The target is a cell wall hydrolase SleB domain-containing protein from Clostridia, and the sequence used here may be just one domain of it.

Target sequence: MLPGQVLRVTADKILPVNEEELRLIARVINAEARGESFIGKVAVGAVIVNRLRHPAFPKTVREVIFQCTNGIYEFTPVADGSINLEPDEDAFRAAELAVRGVDPTNGALFFYNPQTARDQWIRTLPVTVAIGNHVFAVNTVTNI

The starting binder is a 73-residue helical minibinder: SLLDEYDALFDRYVAQYENGELTADEGIAKLDALFDLVQEQIVKTEGAGDKKAFYAYLELQAFIFTRIQKIKQ

Here is the predicted structure of the unmutated complex.
């Protein structure tokens, strides 16, 4: 490595997923981030990956994506069935980057559209970045 | 190639920031300018149907954006 050069990708940042798990991540990205920029799609994937790495969340891709808390699914596409739509190429590419550790959100665990979100609690969370139509947020309190 | 040039600029600007040659504001300004140059190539390569280059520029743009957010942190 040249002096001052930062390694762009390292193996220790890669989340090992099988093809089914990668497709499931891509399906969520496809449903949540249709019409968003490519970076916005990567950002949604990064939230899923960040949850998988966080001790307060389930440890498998399927459990994180299908997580249901107090009768409400964490990802709306699970509830409305849009998760069953085939992901487009952009969604697959975004999922690949997210599992390789690309995180435009600075470690966000949550995201919402401020124009449409009805959950008042999520609006109180510390925001890390806004990308397109989404706001990305962390929770310094681990009561999930 | 132009992609190779933009990849090298990204790596150089990051290195200059990390070694103290650029302030945070200077580093962000250079990376923002590079982000815009990469965006131009995304549009051109998509219009040309050059999918390999198109996705390579998208990947670079994601790295640029991610680094800008990290510097702002």
């Amino acid at each position: 490595m040249l002096p001052g050069q930062v390694l762009r990708v390292t193996a220790d940042k890669i989340l090992p997923v099988n093809e089914e798990e990668l497709r499931l991540i891509a399906r969520v990205i496809n449903a949540e981030a249709r019409g968003e920029s490519f970076i916005g799609k990567v950002a949604v994937g990064a939230v899923i990956v960040n949850r998988l790495r966080h001790p307060a969340f389930p440890k498998t891709v399927r459990e994180v994506i299908f997580q249901c808390t107090n009768g409400i699914y964490e990802f709306t596409p699970v509830a409305d069935g849009s998760i069953n739509l085939e992901p487009d190429e952009d969604a697959f590419r975004a999922a690949e980057l997210a599992v390789r550790g690309v995180d435009p959100t600075n470690g966000a665990l949550f995201f919402y559209n401020p124009q449409t979100a009805r959950d008042q609690w999520i609006r109180t969370l510390p925001v890390t970045v806004a990308i397109g139509n989404h706001v990305f947020a962390v929770n310094t309190v681990t009561n999930i | 190639s132009l992609l190779d040039e933009y990849d090298a600029l990204f790596d150089r600007y990051v290195a200059q920031y990390e070694n103290g040659e650029l302030t945070a504001d200077e580093g962000i300004a250079k990376l923002d300018a590079l982000f815009d140059l990469v965006q131009e190539q995304i549009v051109k390569t998509e219009g040309a149907g050059d999918k390999k280059a198109f996705y390579a520029y998208l990947e670079l743009q994601a790295f640029i954006f991610t680094r800008i957010q990290k510097i702002k942190q």

The site on the target spans helices (Phe38, Ile39, Val42, Glu89, Asp90, Arg93, Leu97), strands (Val129, Ile131) and loops (Val102, Asp103, Pro104, Asn106), with Arg8 nearby. The binder meets it mainly through its third helix. All structures here are computed, and each effect on binding is a judgment drawn from a modelled interface, not a measurement. Each step makes substitutions in the current lead, the best binder so far.

## Step 1: positions 62 and 63

Should Ala62→Val/Phe63→Asp be adopted, the target is predicted to be held far more weakly. On the binder's third helix, Ala62 grazes target Ile39, Leu97 and Val102, while Phe63 rests against target Arg8, Val9 and Val102. The variant has no reliable placement. A charge in place of a ring beside two valines is a plausible cause, but the substitutions are not separated, and both are dropped.

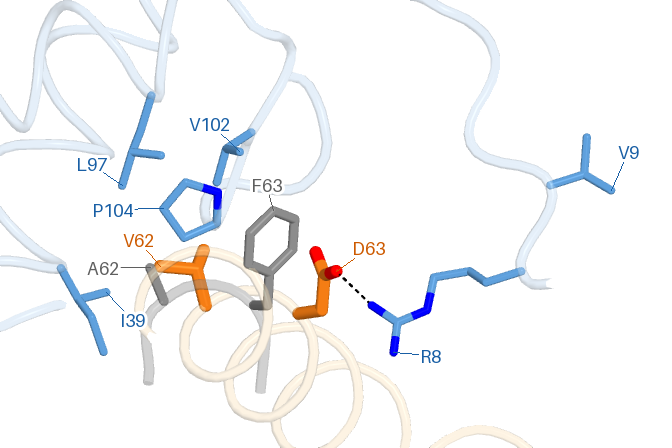
Ala62→Val/Phe63→Asp near target Arg8, Val9, Ile39, Leu97 and Val102, with old side chains gray, new ones orange and target residues blue. In every panel, a dashed line is a polar contact in that particular model; a bond that most other predictions lack is treated as absent in the text.

## Step 2: position 7

Judged against the current lead, the Asp7→Ala variant's modelled hold on the target is much looser. Asp7, on the binder's first helix, forms a salt bridge with target Arg8, which alanine cannot do. No dependable complex emerges, suggesting that this lead relies on the charge pair. Asp7 stays.

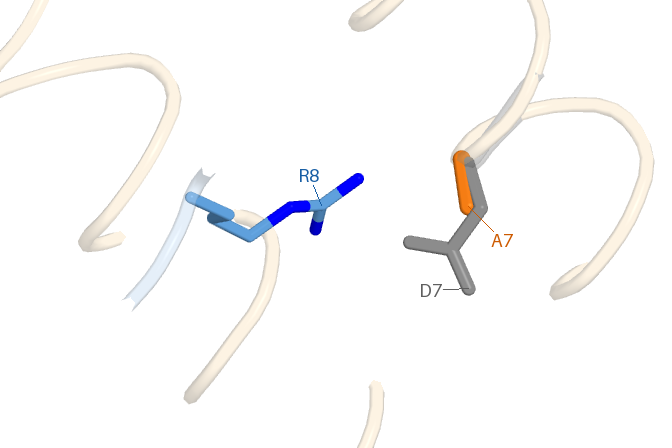
Asp7→Ala beside target Arg8, with the variant laid onto the earlier design's pose.

## Step 3: position 56

Ala56→Glu renders the binder more potent at binding the target, according to the prediction. Neither residue makes steady contact from this spot on the third helix, although neighbouring binder Tyr55 now leans against target Asp90. The contacts offer no direct explanation for the gain. The variant becomes the current lead.

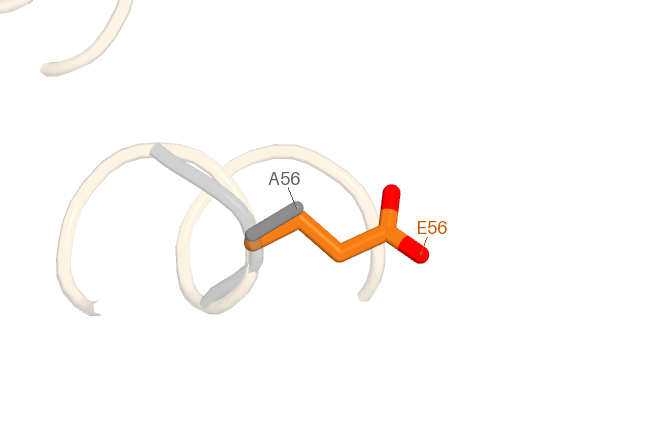
Ala56→Glu, with no target residue close enough to be drawn.

## Step 4: positions 10 and 62

Phe10→Tyr/Ala62→Phe greatly weakens predicted binding. Phe10, on the binder's first helix, lies against target Arg8, and Ala62 lightly brushes target Phe38, Ile39, Leu97 and Val102. The variant cannot be placed with confidence. A phenyl ring may be too large for the space at 62, though the new hydroxyl at 10 could also contribute. Neither is kept.

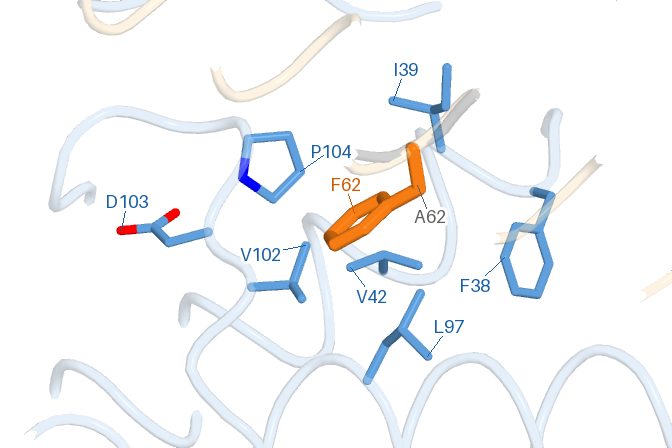
Ala62→Phe among target Phe38, Ile39, Val42, Leu97 and Val102, with the variant laid onto the earlier design's pose.

## Step 5: position 59

With Glu59→Lys, computed binding goes down sharply. In the current lead, Glu59 on the third helix touches target Phe38 and Leu97 and forms a salt bridge with target Arg93. Lysine reverses the charge, and the binder's position becomes uncertain. Attraction to Arg93 has probably turned into repulsion, and Glu59 is retained.

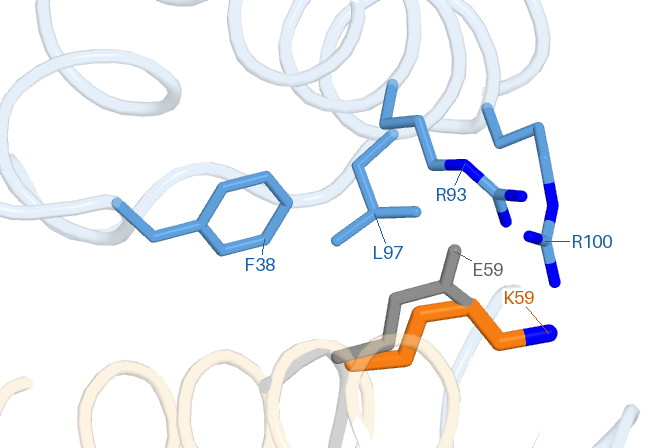
Glu59→Lys near target Phe38, Arg93, Leu97 and Arg100, with the variant laid onto the earlier design's pose.

## Step 6: positions 66 and 69

If Thr66→Trp/Gln69→Thr is adopted, the expected grip on the target is far weaker. Late in the binder's third helix, Thr66 sits against target Asp103 and Pro104, while Gln69 makes a backbone hydrogen bond with target Asn106 and touches target Val129. No trustworthy arrangement is found for the variant. Tryptophan may crowd the loop, or threonine may lack glutamine's reach. The pair is discarded.

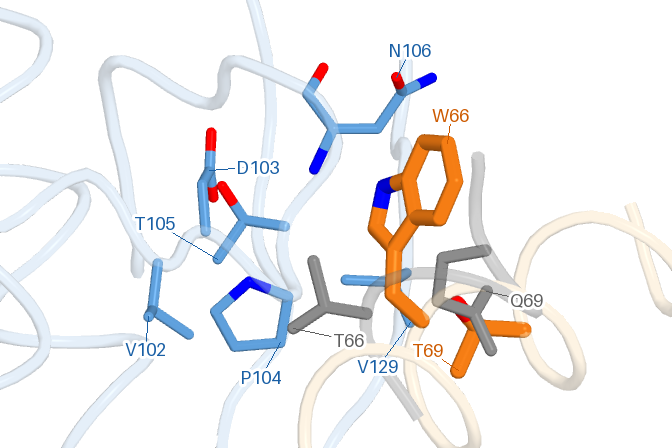
Thr66→Trp/Gln69→Thr beside target Asp103, Pro104, Asn106 and Val129.

## Step 7: positions 65 and 67

Compared with the current lead, Phe65→Glu/Arg67→Met has a much looser predicted hold. On the third helix, Phe65 nestles among target Ile39, Pro104, Val129 and Ile131, whereas Arg67 has no lasting contact. The variant finds no convincing position. Burying a carboxylate in that nonpolar patch is the likelier problem, though this step does not isolate it. The lead is unchanged.

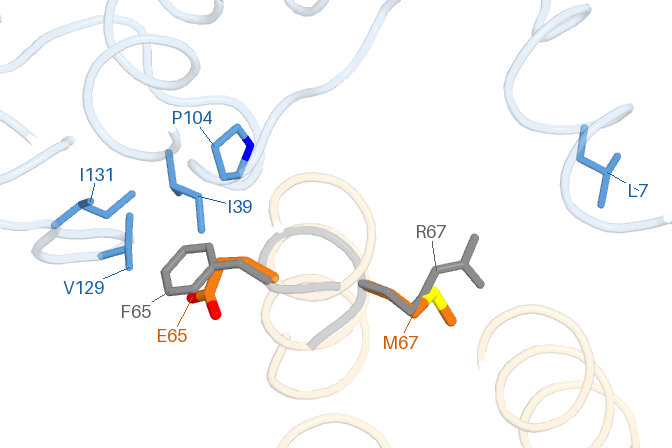
Phe65→Glu/Arg67→Met with target Leu7, Ile39, Pro104, Val129 and Ile131.

## Step 8: position 69

Gln69→Leu makes the binder less potent in the model. Leucine keeps the contact with target Val129 and also lies against target Pro104, Thr105 and Asn106, but the backbone hydrogen bond with Asn106 disappears. Broader nonpolar contact apparently does not repay the loss of a polar link, so Gln69 stays.

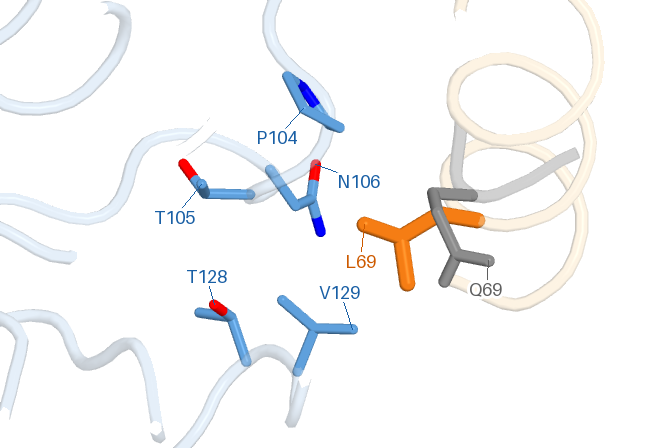
Gln69→Leu against target Pro104, Thr105, Asn106 and Val129.

## Step 9: positions 11 and 57

Asp11→His/Tyr57→Phe strengthens predicted binding. In the current lead, Asp11 on the first helix only skims target Arg8. Histidine settles against that arginine and hydrogen bonds to the backbone of target Leu7, and binder Leu60 also comes into contact with Arg8. Position 57, on the third helix, has no steady contact before or after. The new contacts point toward His11, but credit cannot be divided, and both substitutions enter the lead.

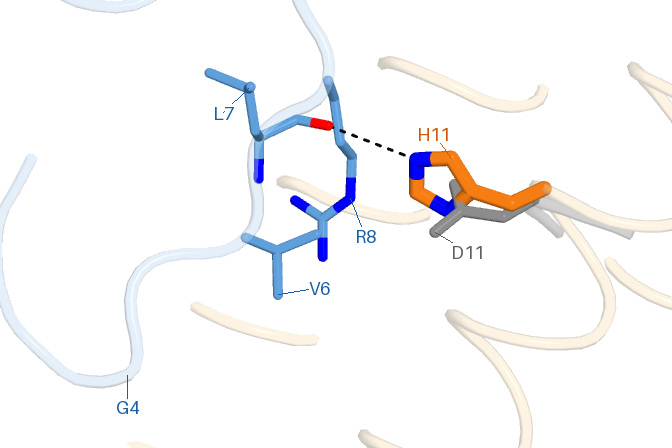
Asp11→His near target Gly4, Val6, Leu7 and Arg8.

## Step 10: position 58

With Leu58→Phe, modelled binding falls steeply. Both side chains reach target Phe38 from the third helix, but with the ring the whole binder shifts. Binder Gln69 gains contact with target Val129, while binder Phe10 and Leu60 lose theirs with target Arg8. The bulkier residue seems to be accommodated at the expense of the fit elsewhere, and it is not kept.

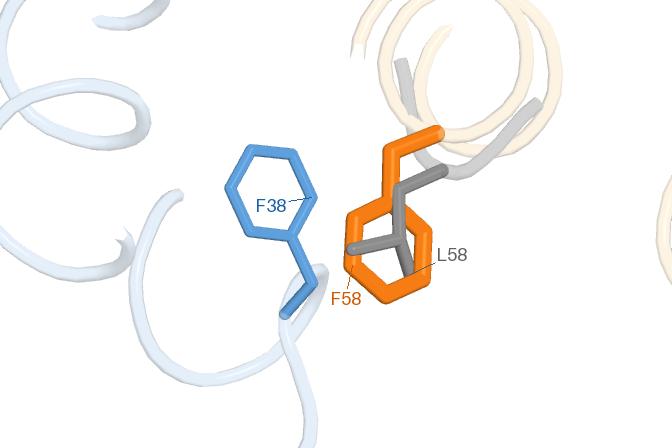
Leu58→Phe beside target Phe38.

## Step 11: position 65

Should Phe65→Val be adopted, the target is expected to be held far more weakly. The lead's Phe65 spans target Ile39, Pro104 and Ile131, and with valine no credible complex forms. Valine is nonpolar too, so this result, together with step 7, suggests that the patch needs size as well as hydrophobicity. Phe65 remains.

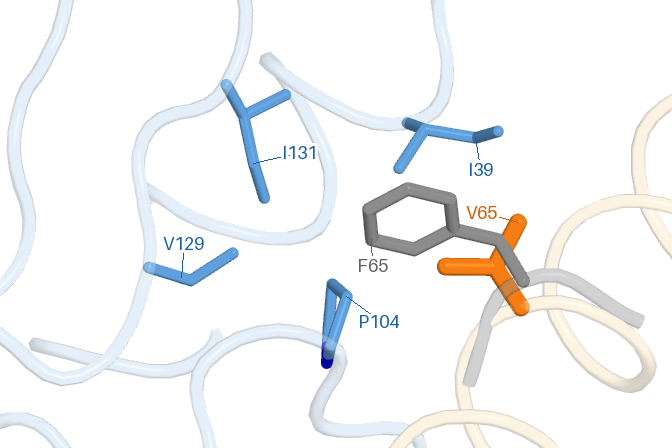
Phe65→Val among target Ile39, Pro104, Val129 and Ile131.

## Step 12: position 63

Set against the current lead, the Phe63→Tyr variant's computed hold is about as firm. Tyrosine preserves the contacts with target Arg8 and Val102 but loses the one with target Val9. The shared aromatic ring probably does most of the work, with the hydroxyl offering no clear advantage. The lead keeps Phe63.

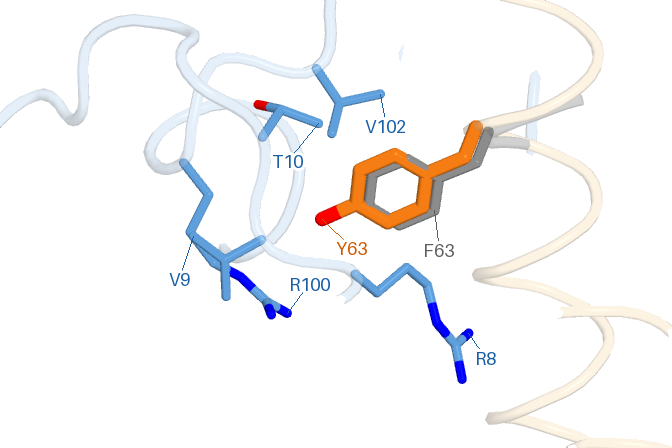
Phe63→Tyr near target Arg8, Val9 and Val102.

## Step 13: positions 10 and 61

Phe10→Glu/Gln61→Pro renders the binder much less potent by prediction. The lead's Phe10 rests on target Arg8, and its Gln61 makes glancing contact with target Ile39. The variant's placement is unresolved. Proline lacks a backbone NH and may distort the middle of the third helix, though losing the ring at 10 could matter too. Both are dropped.

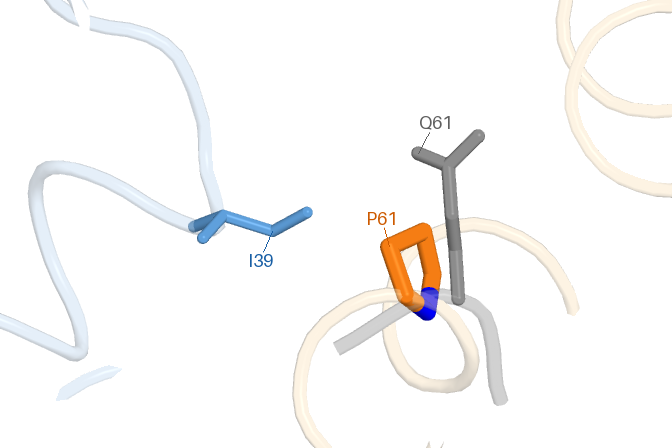
Gln61→Pro beside target Ile39, with the variant laid onto the earlier design's pose.

## Step 14: positions 58 and 62

Leu58→Glu/Ala62→Val strengthens binding in the model. Glu58 keeps leucine's contact with target Phe38 and adds a salt bridge to target Arg93, despite lying near the like charge of target Asp90. Where Ala62 meets only target Phe38, valine also reaches target Ile39 and Val42, apparently filling a small nonpolar hollow.

Binder Tyr55 trades its hydrogen bond with target Asp90 for one with target Glu89 and a backbone hydrogen bond with Arg93. Binder Asp7 and Phe10 both lose target Arg8, so the salt bridge probed in step 2 seems dispensable in this setting.

Either substitution could drive the gain, and both join the lead. Valine's acceptance here hints that Asp63 was the trouble in step 1, although the surrounding sequence differs.

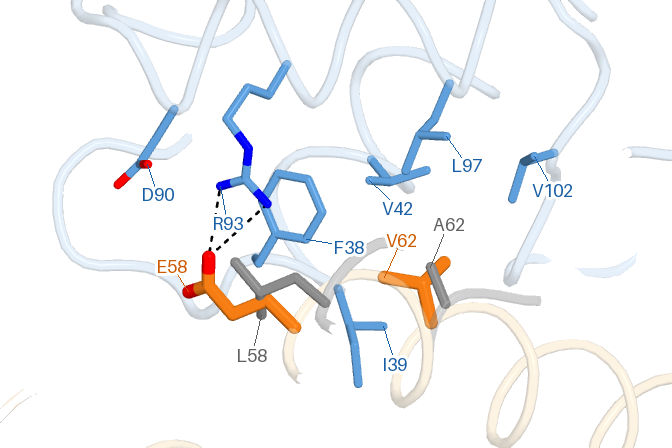
Leu58→Glu/Ala62→Val with target Phe38, Ile39, Val42, Asp90 and Arg93.

## Step 15: position 66

With Thr66→Asp, predicted binding goes down. Aspartate touches target Pro104 just as threonine does, and binder Lys70 even gains a hydrogen bond to the backbone of target Asp103. These contacts do not account for the decline, though an acid may be unwelcome so near Asp103. Thr66 is retained.

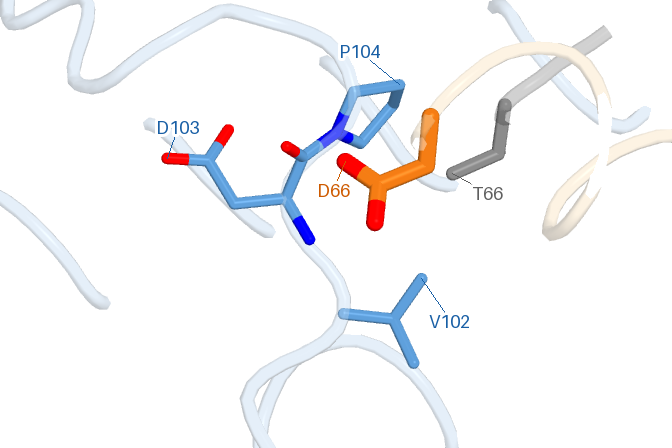
Thr66→Asp beside target Val102, Asp103 and Pro104.

## Step 16: positions 55 and 58

If Tyr55→Lys/Glu58→Ile is adopted, the modelled grip is far weaker. Lys55 forms a salt bridge with target Glu89, but gives up tyrosine's hydrogen bonds and brings a positive charge close to target Arg93. Ile58 still touches target Phe38 but cannot pair with Arg93, and binder Glu59 loses contact with Phe38. Both substitutions plausibly worsen the environment of that arginine, and neither is carried forward.

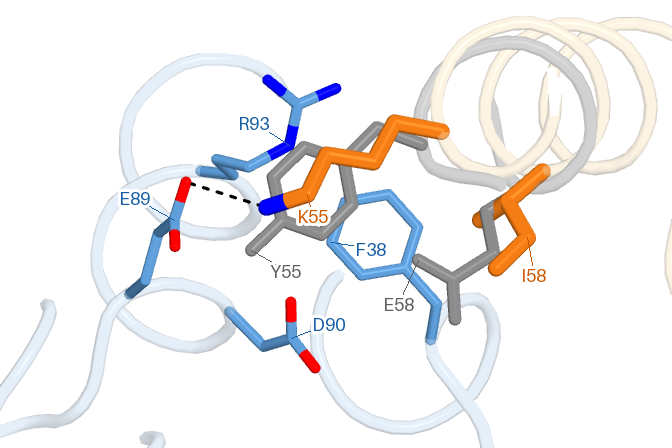
Tyr55→Lys/Glu58→Ile near target Phe38, Glu89, Asp90 and Arg93.

## Step 17: positions 15 and 51

Relative to the current lead, the predicted hold of Ala15→Ile/Lys51→Arg is neither clearly firmer nor looser. Position 15, on the first helix, makes no steady contact with either side chain. On the third helix, arginine preserves Lys51's salt bridge with target Glu89, suggesting that either positive residue serves. The lead stays as it is.

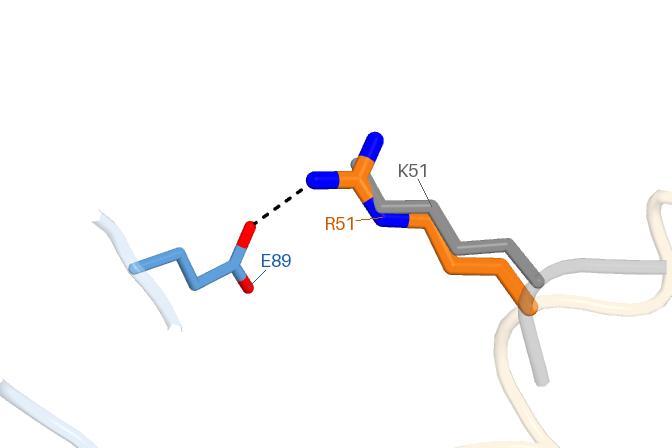
Lys51→Arg beside target Glu89.

## The resulting design

The best design comes from step 14 and carries Asp11→His/Ala56→Glu/Tyr57→Phe/Leu58→Glu/Ala62→Val. It is predicted to bind far better than the starting binder, and its interface is modelled with confidence.

Final sequence: SLLDEYDALFHRYVAQYENGELTADEGIAKLDALFDLVQEQIVKTEGAGDKKAFYEFEELQVFIFTRIQKIKQ

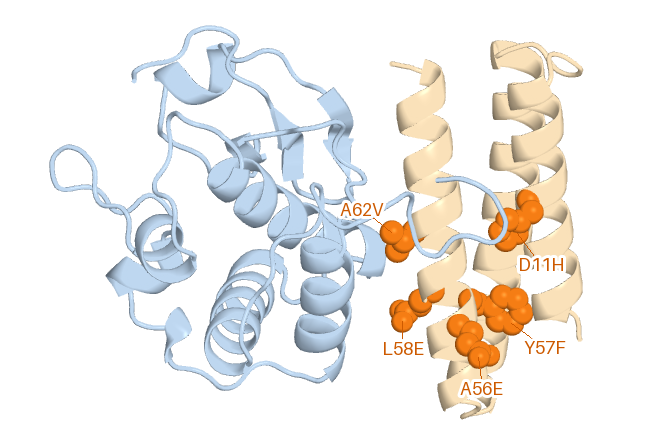
The whole final complex, with the target pale blue, the binder pale orange and side chains that differ from the start shown as orange spheres.

## What this target wants

The predictions favor a third helix that fits nonpolar side chains to the target's hydrophobic surface. They call for a large ring at binder position 65, against target Ile39, Pro104, Val129 and Ile131, and for phenylalanine or tyrosine at 63, against target Val102. At 62, compact valine suits target Phe38, Ile39 and Val42, though its gain appears only alongside Glu58. Binder Phe35 and Gln61 add contact with target Ile39.

Around this core, the models favor matched charges and hydrogen bonds. Binder Glu58 and Glu59 pair with target Arg93, Tyr55 bonds with target Glu89 and Arg93, and lysine or arginine at 51 meets Glu89. Toward the binder's end, Thr66 rests on target Pro104, and Gln69 and Gln73 engage target Asn106. His11, Glu56 and Phe57 arrive with predicted gains but have no steady contacts in the final complex.

Single substitutions argue against a positive charge at binder position 59, a bulky ring at 58, a small residue at 65, an acid at 66 and leucine at 69. With less certainty, paired substitutions warn against acids at 63 or 65, large rings at 62 or 66, lysine at 55 and proline within the third helix.